# Designing a minibinder for a bacterial DUF4625 domain-containing protein

Target sequence: MSGVLASCLQGVKYPPEPQITYLSYTETDSLDLLGNPTSHFVLITFEFTDGDGNLGEPESSLTKNLFVSEYGILNGEKQTPVESQYRMPDITPKGQNKSLKGEVDVDIVLFANYPYDSVQFEIYIKDRSNNESNIITTPIIPL

Starting binder: MSELYLKPPIKLPKEEAREYLKLVLSDFDVDVDEILDELRISKELKKNGKVVRIEYDKENDIFEIQVLYIRKQ

Computed backbone of the complex, before any changes:
Amino acid sequence: MSGVLASCLQGVKYPPEPQITYLSYTETDSLDLLGNPTSHFVLITFEFTDGDGNLGEPESSLTKNLFVSEYGILNGEKQTPVESQYRMPDITPKGQNKSLKGEVDVDIVLFANYPYDSVQFEIYIKDRSNNESNIITTPIIPL
Amino acid sequence: MSELYLKPPIKLPKEEAREYLKLVLSDFDVDVDEILDELRISKELKKNGKVVRIEYDKENDIFEIQVLYIRKQ
Repeated sequence: MSGVLASCLQGVKYPPEPQITYLSYTETDSLDLLGNPTSHFVLITFEFTDGDGNLGEPESSLTKNLFVSEYGILNGEKQTPVESQYRMPDITPKGQNKSLKGEVDVDIVLFANYPYDSVQFEIYIKDRSNNESNIITTPIIPL
Repeated sequence: MSELYLKPPIKLPKEEAREYLKLVLSDFDVDVDEILDELRISKELKKNGKVVRIEYDKENDIFEIQVLYIRKQ
């Protein structure tokens, strides 16, 4: 009874460390970046929470804070991952409430001649205090 | 030319970066040529939750481009 009402109240606290939850993926086959056919875009969506209001980096910073391991899969065998790094901008709320919740879509481009028949991603993020989130794993994505 | 840096985030020489940015910034009111010609370190553009960041690697003359969408609650 009371738990449902509590979820509607201001002041919900999140842990100081960032936490993420896998939500979904979508994929689009389209022209590549130079107008050639067959680019493959995979959009991964995850939810994040952060209780410290220190997620993301200011525009002047080159620090990477979103980490993706890309596992190509061929004939049921995962290959050595390719690591890539993104930079989430500072999304700290103005005002006194430092609790932060939201969603991120990460737009991942695969080569037209990608040599694998499916792919799987692992993702984690870091805050400005260098705390790592949990790691999420996407489903195996057929290509 | 066919061996572009298409790993996420995408790493492209100037000509290919121009074409990619025309695509991903098509909904922005910006001059892509001006951005590429004037970029020294980094630039970040935001519209309606879409975040496009461009970092310039001067040593290699390479533009690193990423696209994220962020929705806060």

All structures and binding changes here are computed, not measured, and reflect how a model judges each variant's interface.

## Round 1

Q: The starting binder is the first parent sequence. What follows from mutating its loop residues Leu6 to Ile, Pro8 to Leu and Pro9 to Phe?

A: Predicted affinity decreases sharply. In the parent sequence, Leu6 touches target Phe111, Pro8 meets target Ser84, Tyr86 and Ile108, and Pro9 rests on target Gln85 and Tyr86. The variant cannot be placed reliably. Losing both prolines may loosen the loop, though no mutation is tested alone.

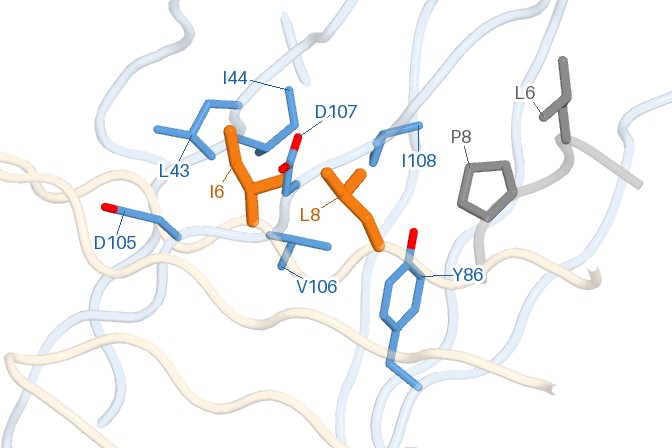
Pro8 to Leu and Leu6 to Ile, overlaid on the earlier pose near target Tyr86 and Ile108, with old side chains gray, new ones orange and target residues blue. These views use one predicted model apiece and draw its polar contacts as dashes; the text goes by what most predictions agree on, which may be fewer bonds.

## Round 2

Q: What does Leu6 to Asn do by itself?

A: It is predicted to be beneficial and enters the parent sequence. Leu6 lies against target Phe111, whereas Asn6 only grazes target Glu70 and Val82. A polar side chain may suit a loosely held loop, but the contacts do not explain the gain.

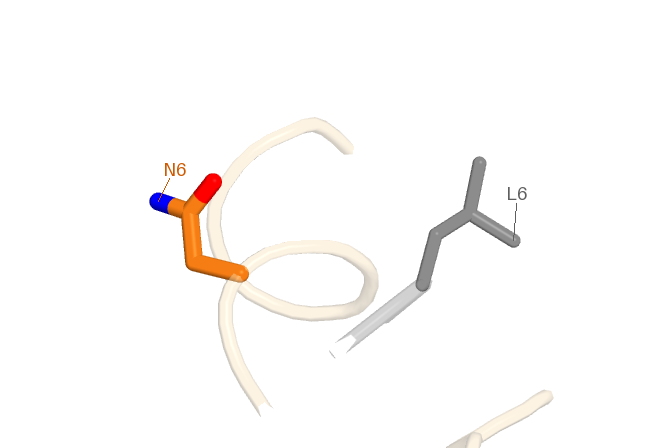
Leu6 to Asn, with the old binder overlaid on the new pose and no target residue near enough to draw.

## Round 3

Q: How do Lys7 to Phe in the loop and Leu23 to Lys in the helix fare?

A: The pair is expected to reduce affinity. Phe7 loses the contact Lys7 makes with target Val82, and neither residue at binder position 23 touches the target consistently. The lost contact may matter, but the mutations cannot be separated.

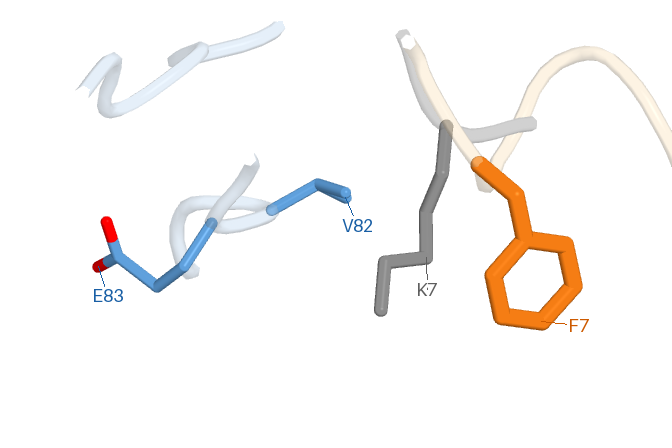
Lys7 to Phe beside target Val82 and Glu83.

## Round 4

Q: What about Leu23 to Met?

A: This mutation is predicted to be neutral, so the parent sequence stays. The flexible Met23 reaches target Phe41, a new hydrophobic contact that apparently adds little.

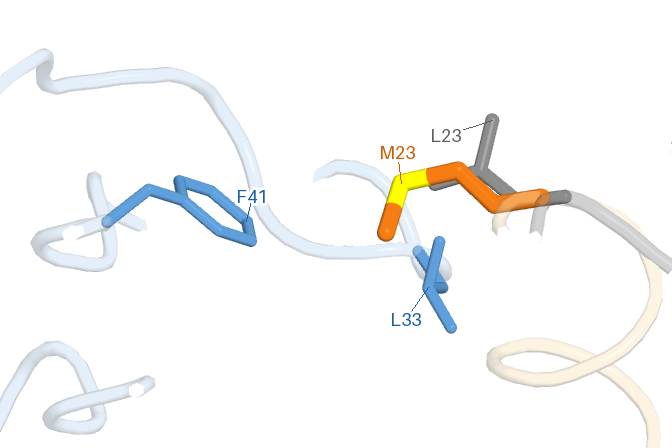
Leu23 to Met near target Leu33 and Phe41.

## Round 5

Q: What is the effect of Arg71 to His in the binder's last strand?

A: It is predicted to be strongly deleterious. His71 keeps the backbone hydrogen bond to target Glu103 but loses the salt bridges to target Glu103 and Asp105. Histidine is shorter and mostly uncharged, so it probably serves this acidic patch poorly. New contacts elsewhere, including binder Tyr20 with target Val109, do not compensate.

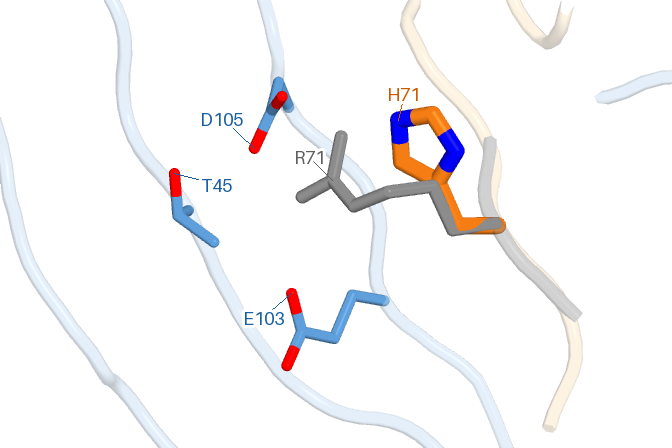
Arg71 to His facing target Glu103 and Asp105.

## Round 6

Q: What happens with Lys7 to Trp and Ile70 to Tyr?

A: Predicted affinity falls steeply. Lys7 touches target Val82, and Ile70, in the last strand, sits against target Pro89 and Ile91. Either large ring might disturb the fit, but the modelled complex is too uncertain to show how.

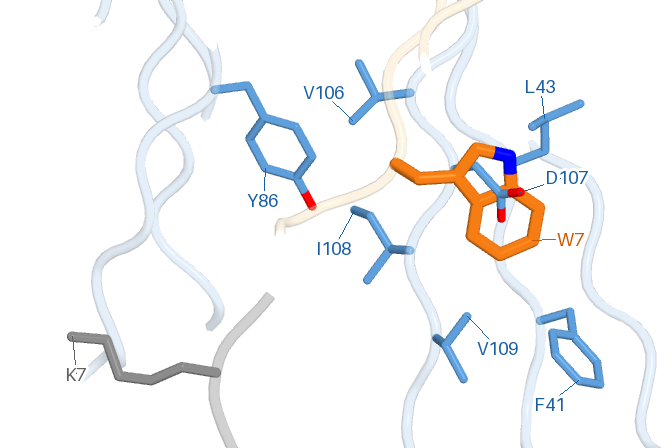
Lys7 to Trp, overlaid on the earlier pose near target Tyr86, Ile108 and Val109.

## Round 7

Q: How does the binder respond to Ile10 to Thr, Val67 to Ala and Ile70 to Gly?

A: The set is expected to reduce affinity greatly. Ile10, in the first strand, touches target Phe111; Val67 pairs its backbone with target Asp107; and Ile70 covers target Pro89 and Ile91. No dependable pose remains. All three mutations remove hydrophobic surface, and alanine and glycine may also weaken the pairing strand.

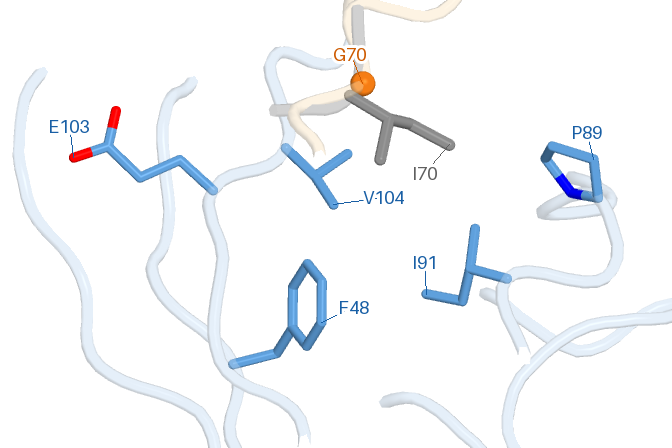
Ile70 to Gly, overlaid on the earlier pose near target Pro89, Ile91 and Val104.

## Round 8

Q: What comes of Asn6 to Ile with Pro8 to Phe?

A: The combination is predicted to be highly deleterious. Asn6 only brushes the target, while Pro8 has a backbone hydrogen bond to target Ser84 and nestles against target Tyr86 and Ile108. The variant's placement is uncertain. As in round 1, a larger residue at position 8 may crowd the site, though Ile6 is present both times.

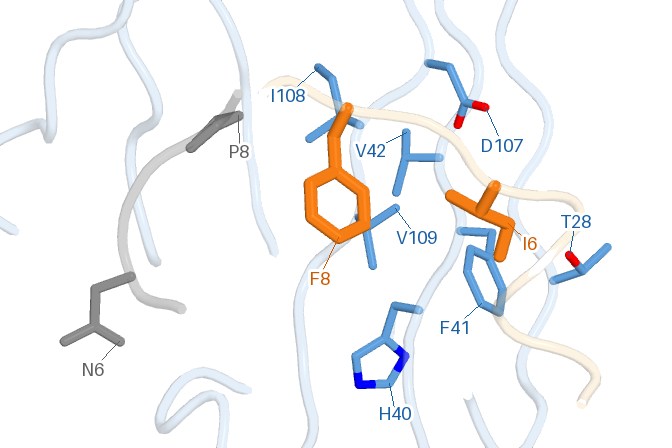
Pro8 to Phe and Asn6 to Ile, overlaid on the earlier pose near target Phe41, Ile108 and Val109.

## Round 9

Q: Where do Tyr20 to Leu and Arg71 to Thr lead?

A: Predicted affinity drops by a wide margin. Tyr20, in the helix, only skims target Leu33 and Val109, whereas Arg71 forms salt bridges. The model finds no reliable arrangement, and round 5 makes the lost positive charge the likelier cause.

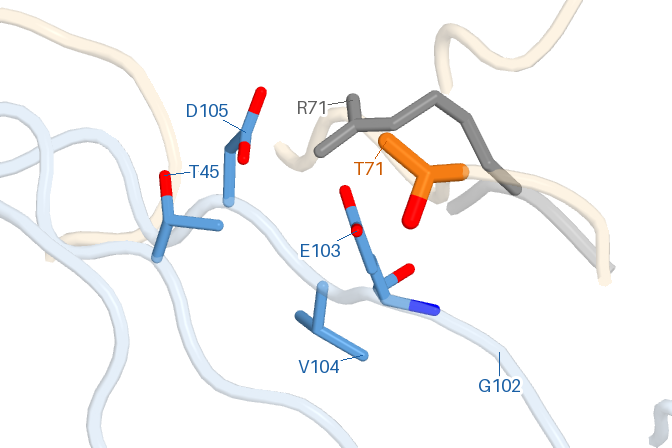
Arg71 to Thr, overlaid on the earlier pose near target Glu103 and Asp105.

## Round 10

Q: What do Pro9 to Val and the C-terminal Gln73 to Glu change?

A: Predicted affinity is essentially unchanged, and neither is kept. Val9 still touches target Tyr86, although binder Pro8 no longer does. Glu73 brings a like charge near target Glu47 but retains the backbone hydrogen bond to target Lys101, which may matter more than its side chain.

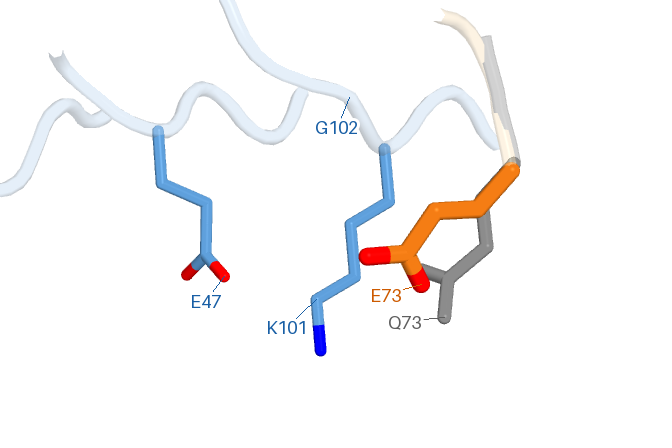
Gln73 to Glu near target Glu47 and Lys101.

## Round 11

Q: How does Arg53 to His, in the third strand, compare?

A: It is predicted to be neutral and is not retained. His53 still leans on target Arg87 but lacks arginine's hydrogen bonds to the backbone of target Glu59 and Ser61. Binder Pro8 also loses contacts. Relief from repulsion by target Arg87 may offset these losses.

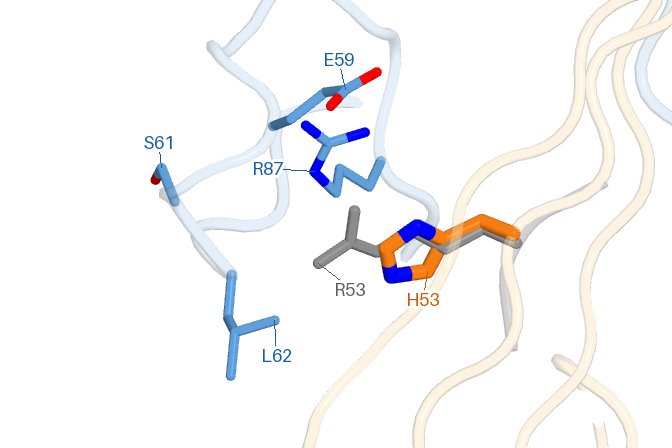
Arg53 to His among target Glu59, Ser61 and Arg87.

## Round 12

Q: What results from Asn6 to Trp, Lys46 to Met and Leu68 to Lys?

A: A large decrease in affinity is predicted. Asn6 is peripheral, Lys46 in the second strand touches target Pro89, and Leu68 in the last strand fits against target Met88 and Val106. Burying a charge at that hydrophobic spot is a plausible problem, but there is no trustworthy pose to confirm it.

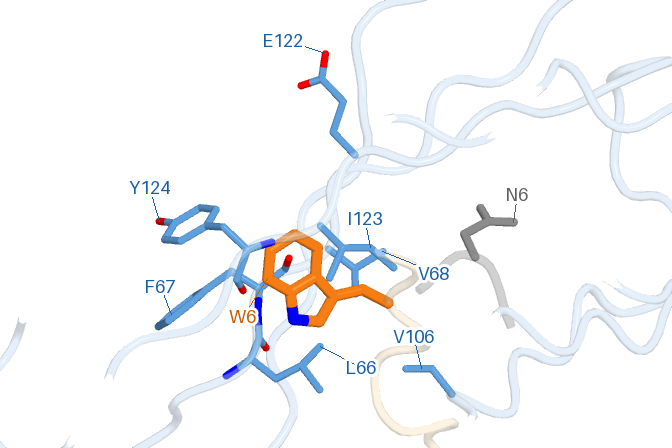
Asn6 to Trp, overlaid on the earlier pose near target Leu66, Val68 and Tyr124.

## Round 13

Q: What follows from Pro9 to Leu and Ile70 to Val?

A: Together they are predicted to be deleterious. Leu9 leaves target Tyr86 for target Glu70 and Leu110, and binder Pro8 loses its hold. The smaller Val70 keeps target Ile91 but trades target Pro89 for Val104. Either shift could be responsible.

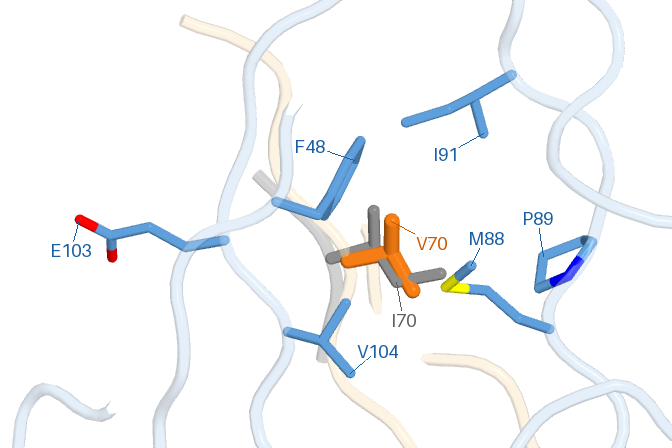
Ile70 to Val near target Pro89, Ile91 and Val104.

## Round 14

Q: What do Ile41 to Met, in a loop, and Arg71 to Glu do?

A: They are expected to reduce affinity severely. The binder shifts, Met41 loses Ile41's contact with target Leu62, and Glu71 makes no lasting contact. Repulsion from target Glu103 and Asp105 is a likely cause, consistent with the other Arg71 mutations.

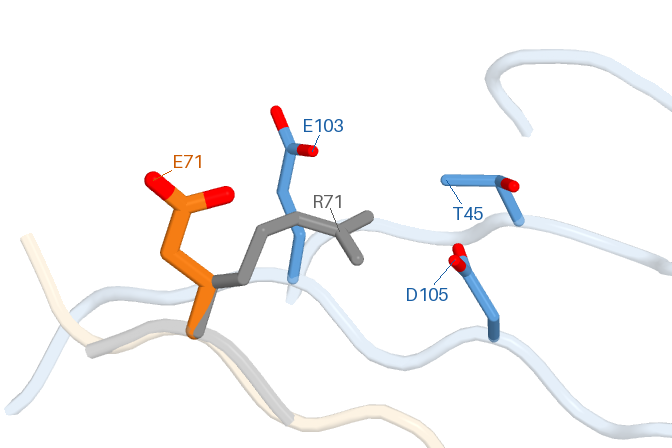
Arg71 to Glu near target Glu103 and Asp105.

## Round 15

Q: What is the result of Ile10 to Ala, Leu23 to Glu and Phe28 to Leu?

A: The trio is predicted to be neutral, leaving the parent sequence in place. Ala10 still reaches target Phe111, suggesting that little bulk is needed there. Binder positions 23 and 28, the latter in a loop, have no steady target partners before or after.

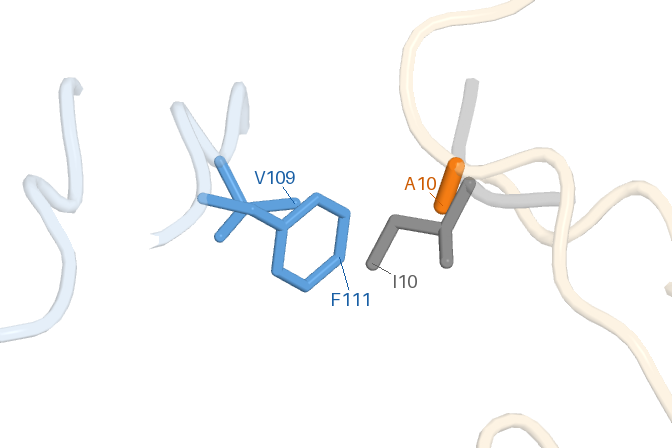
Ile10 to Ala beside target Val109 and Phe111.

## Round 16

Q: And Leu23 to Phe?

A: Little change in affinity is expected, and it is not adopted. The ring finds no consistent partner, and binder Ile10 loses target Phe111 at no evident cost. Both positions seem peripheral.

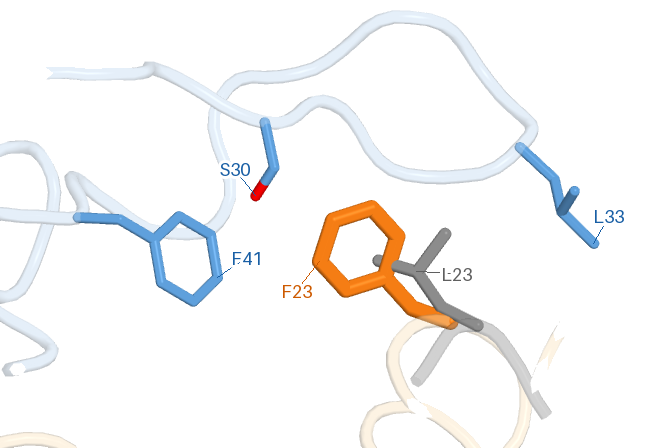
Leu23 to Phe near target Leu33 and Phe41.

## Round 17

Q: How do Lys7 to Arg and Arg53 to Trp fare?

A: Predicted affinity increases, and both join the parent sequence. Arg7 gives up target Val82, while Trp53 forgoes arginine's hydrogen bonds and lies against target Leu62 and Arg87. Its broad ring may add packing that histidine cannot while also relieving repulsion, though neither mutation is isolated. Binder Pro8 loses its bond to target Ser84, and binder Lys46 leaves target Pro89.

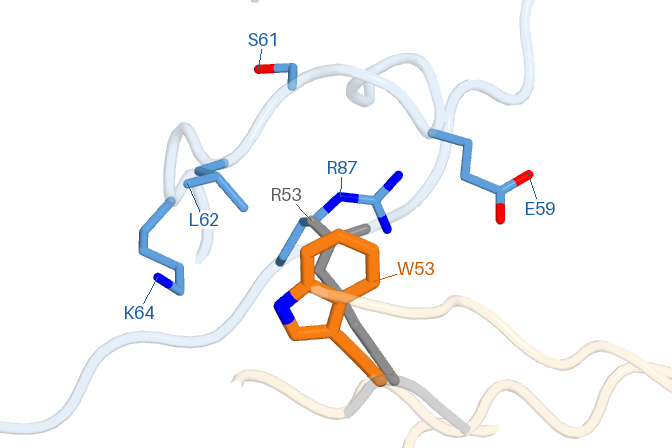
Arg53 to Trp beside target Leu62 and Arg87.

## Round 18

Q: What does Ile70 to Tyr do alone?

A: It is predicted to be deleterious. Tyr70 keeps target Pro89 and Ile91 and adds target Val104, so lost contacts are not the explanation. Isoleucine's shape may simply fit better than a ring with a polar tip.

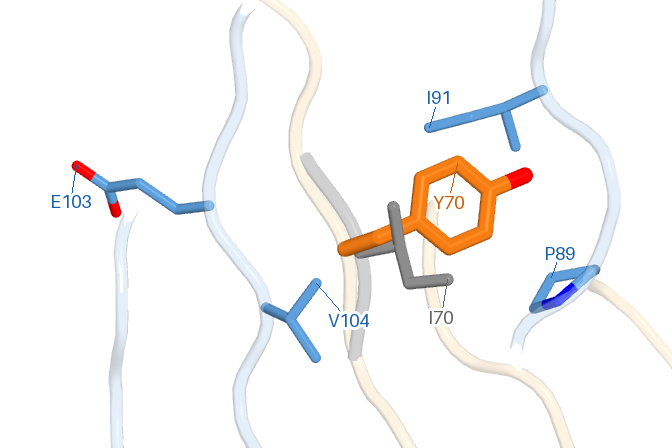
Ile70 to Tyr near target Pro89, Ile91 and Val104.

## Round 19

Q: What happens with Arg7 to Gln, Pro8 to Ser and, in the last strand, Gln66 to Glu?

A: These mutations are expected to enhance affinity and are carried forward. Gln7 grazes target Glu70 and Val82. Where Pro8 makes only glancing contacts, Ser8 hydrogen-bonds to target Ser84 and Val109 and touches target Ile108. Glu66 loses a hydrogen bond to target Gln85, keeps target Tyr86 and Arg87, and gains a salt bridge to target Lys64, as does binder Glu64. Loop anchoring and charge pairing may both contribute.

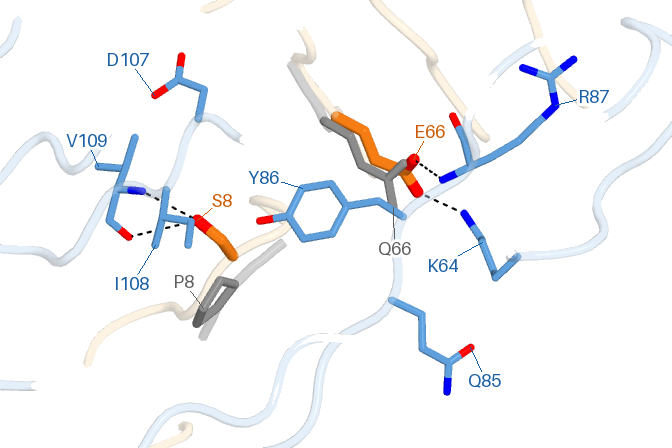
Gln66 to Glu and Pro8 to Ser near target Lys64, Tyr86, Arg87, Ile108 and Val109.

## What the predictions favor

The best design carries Asn6, Gln7, Ser8, Trp53 and Glu66. Its interface is modelled confidently, with predicted affinity far above that of the starting binder.

Final binder: MSELYNQSPIKLPKEEAREYLKLVLSDFDVDVDEILDELRISKELKKNGKVVWIEYDKENDIFEIEVLYIRKQ

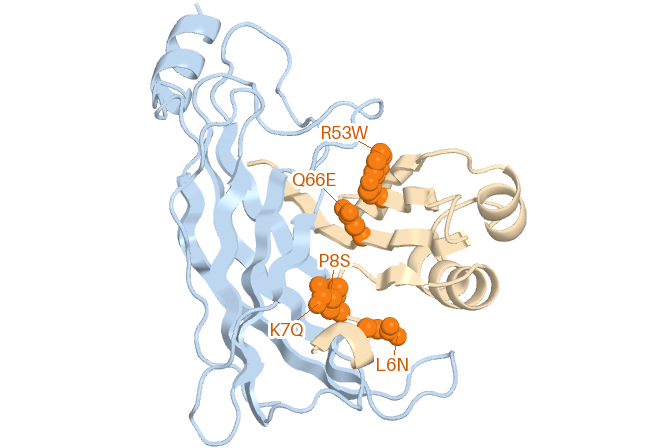
The final complex, with the target pale blue, the binder pale orange and side chains that differ from the start as orange spheres.

The predictions favor a binder strand whose Val67, Tyr69 and Arg71, followed by Gln73, pair through the backbone with target Asp107, Asp105, Glu103 and Lys101. Along it, binder position 71 wants a long, positive side chain for the acidic patch. Position 70 does best with isoleucine against target Pro89 and Ile91, and position 68 probably needs to stay hydrophobic for target Met88 and Val106.

With less certainty, because these mutations come in groups, they favor tryptophan at binder position 53 against target Leu62 and Arg87, acidic residues facing target Lys64, and a small hydrogen-bonding residue at position 8. Asparagine is preferred to leucine at position 6, while position 23 offers no evident gain.

The changes to avoid are replacing binder Arg71 and putting tyrosine at position 70. Shrinking Ile70, charging position 68 and adding bulky hydrophobic residues at positions 6 to 8 also look unfavorable, though only tested in combinations.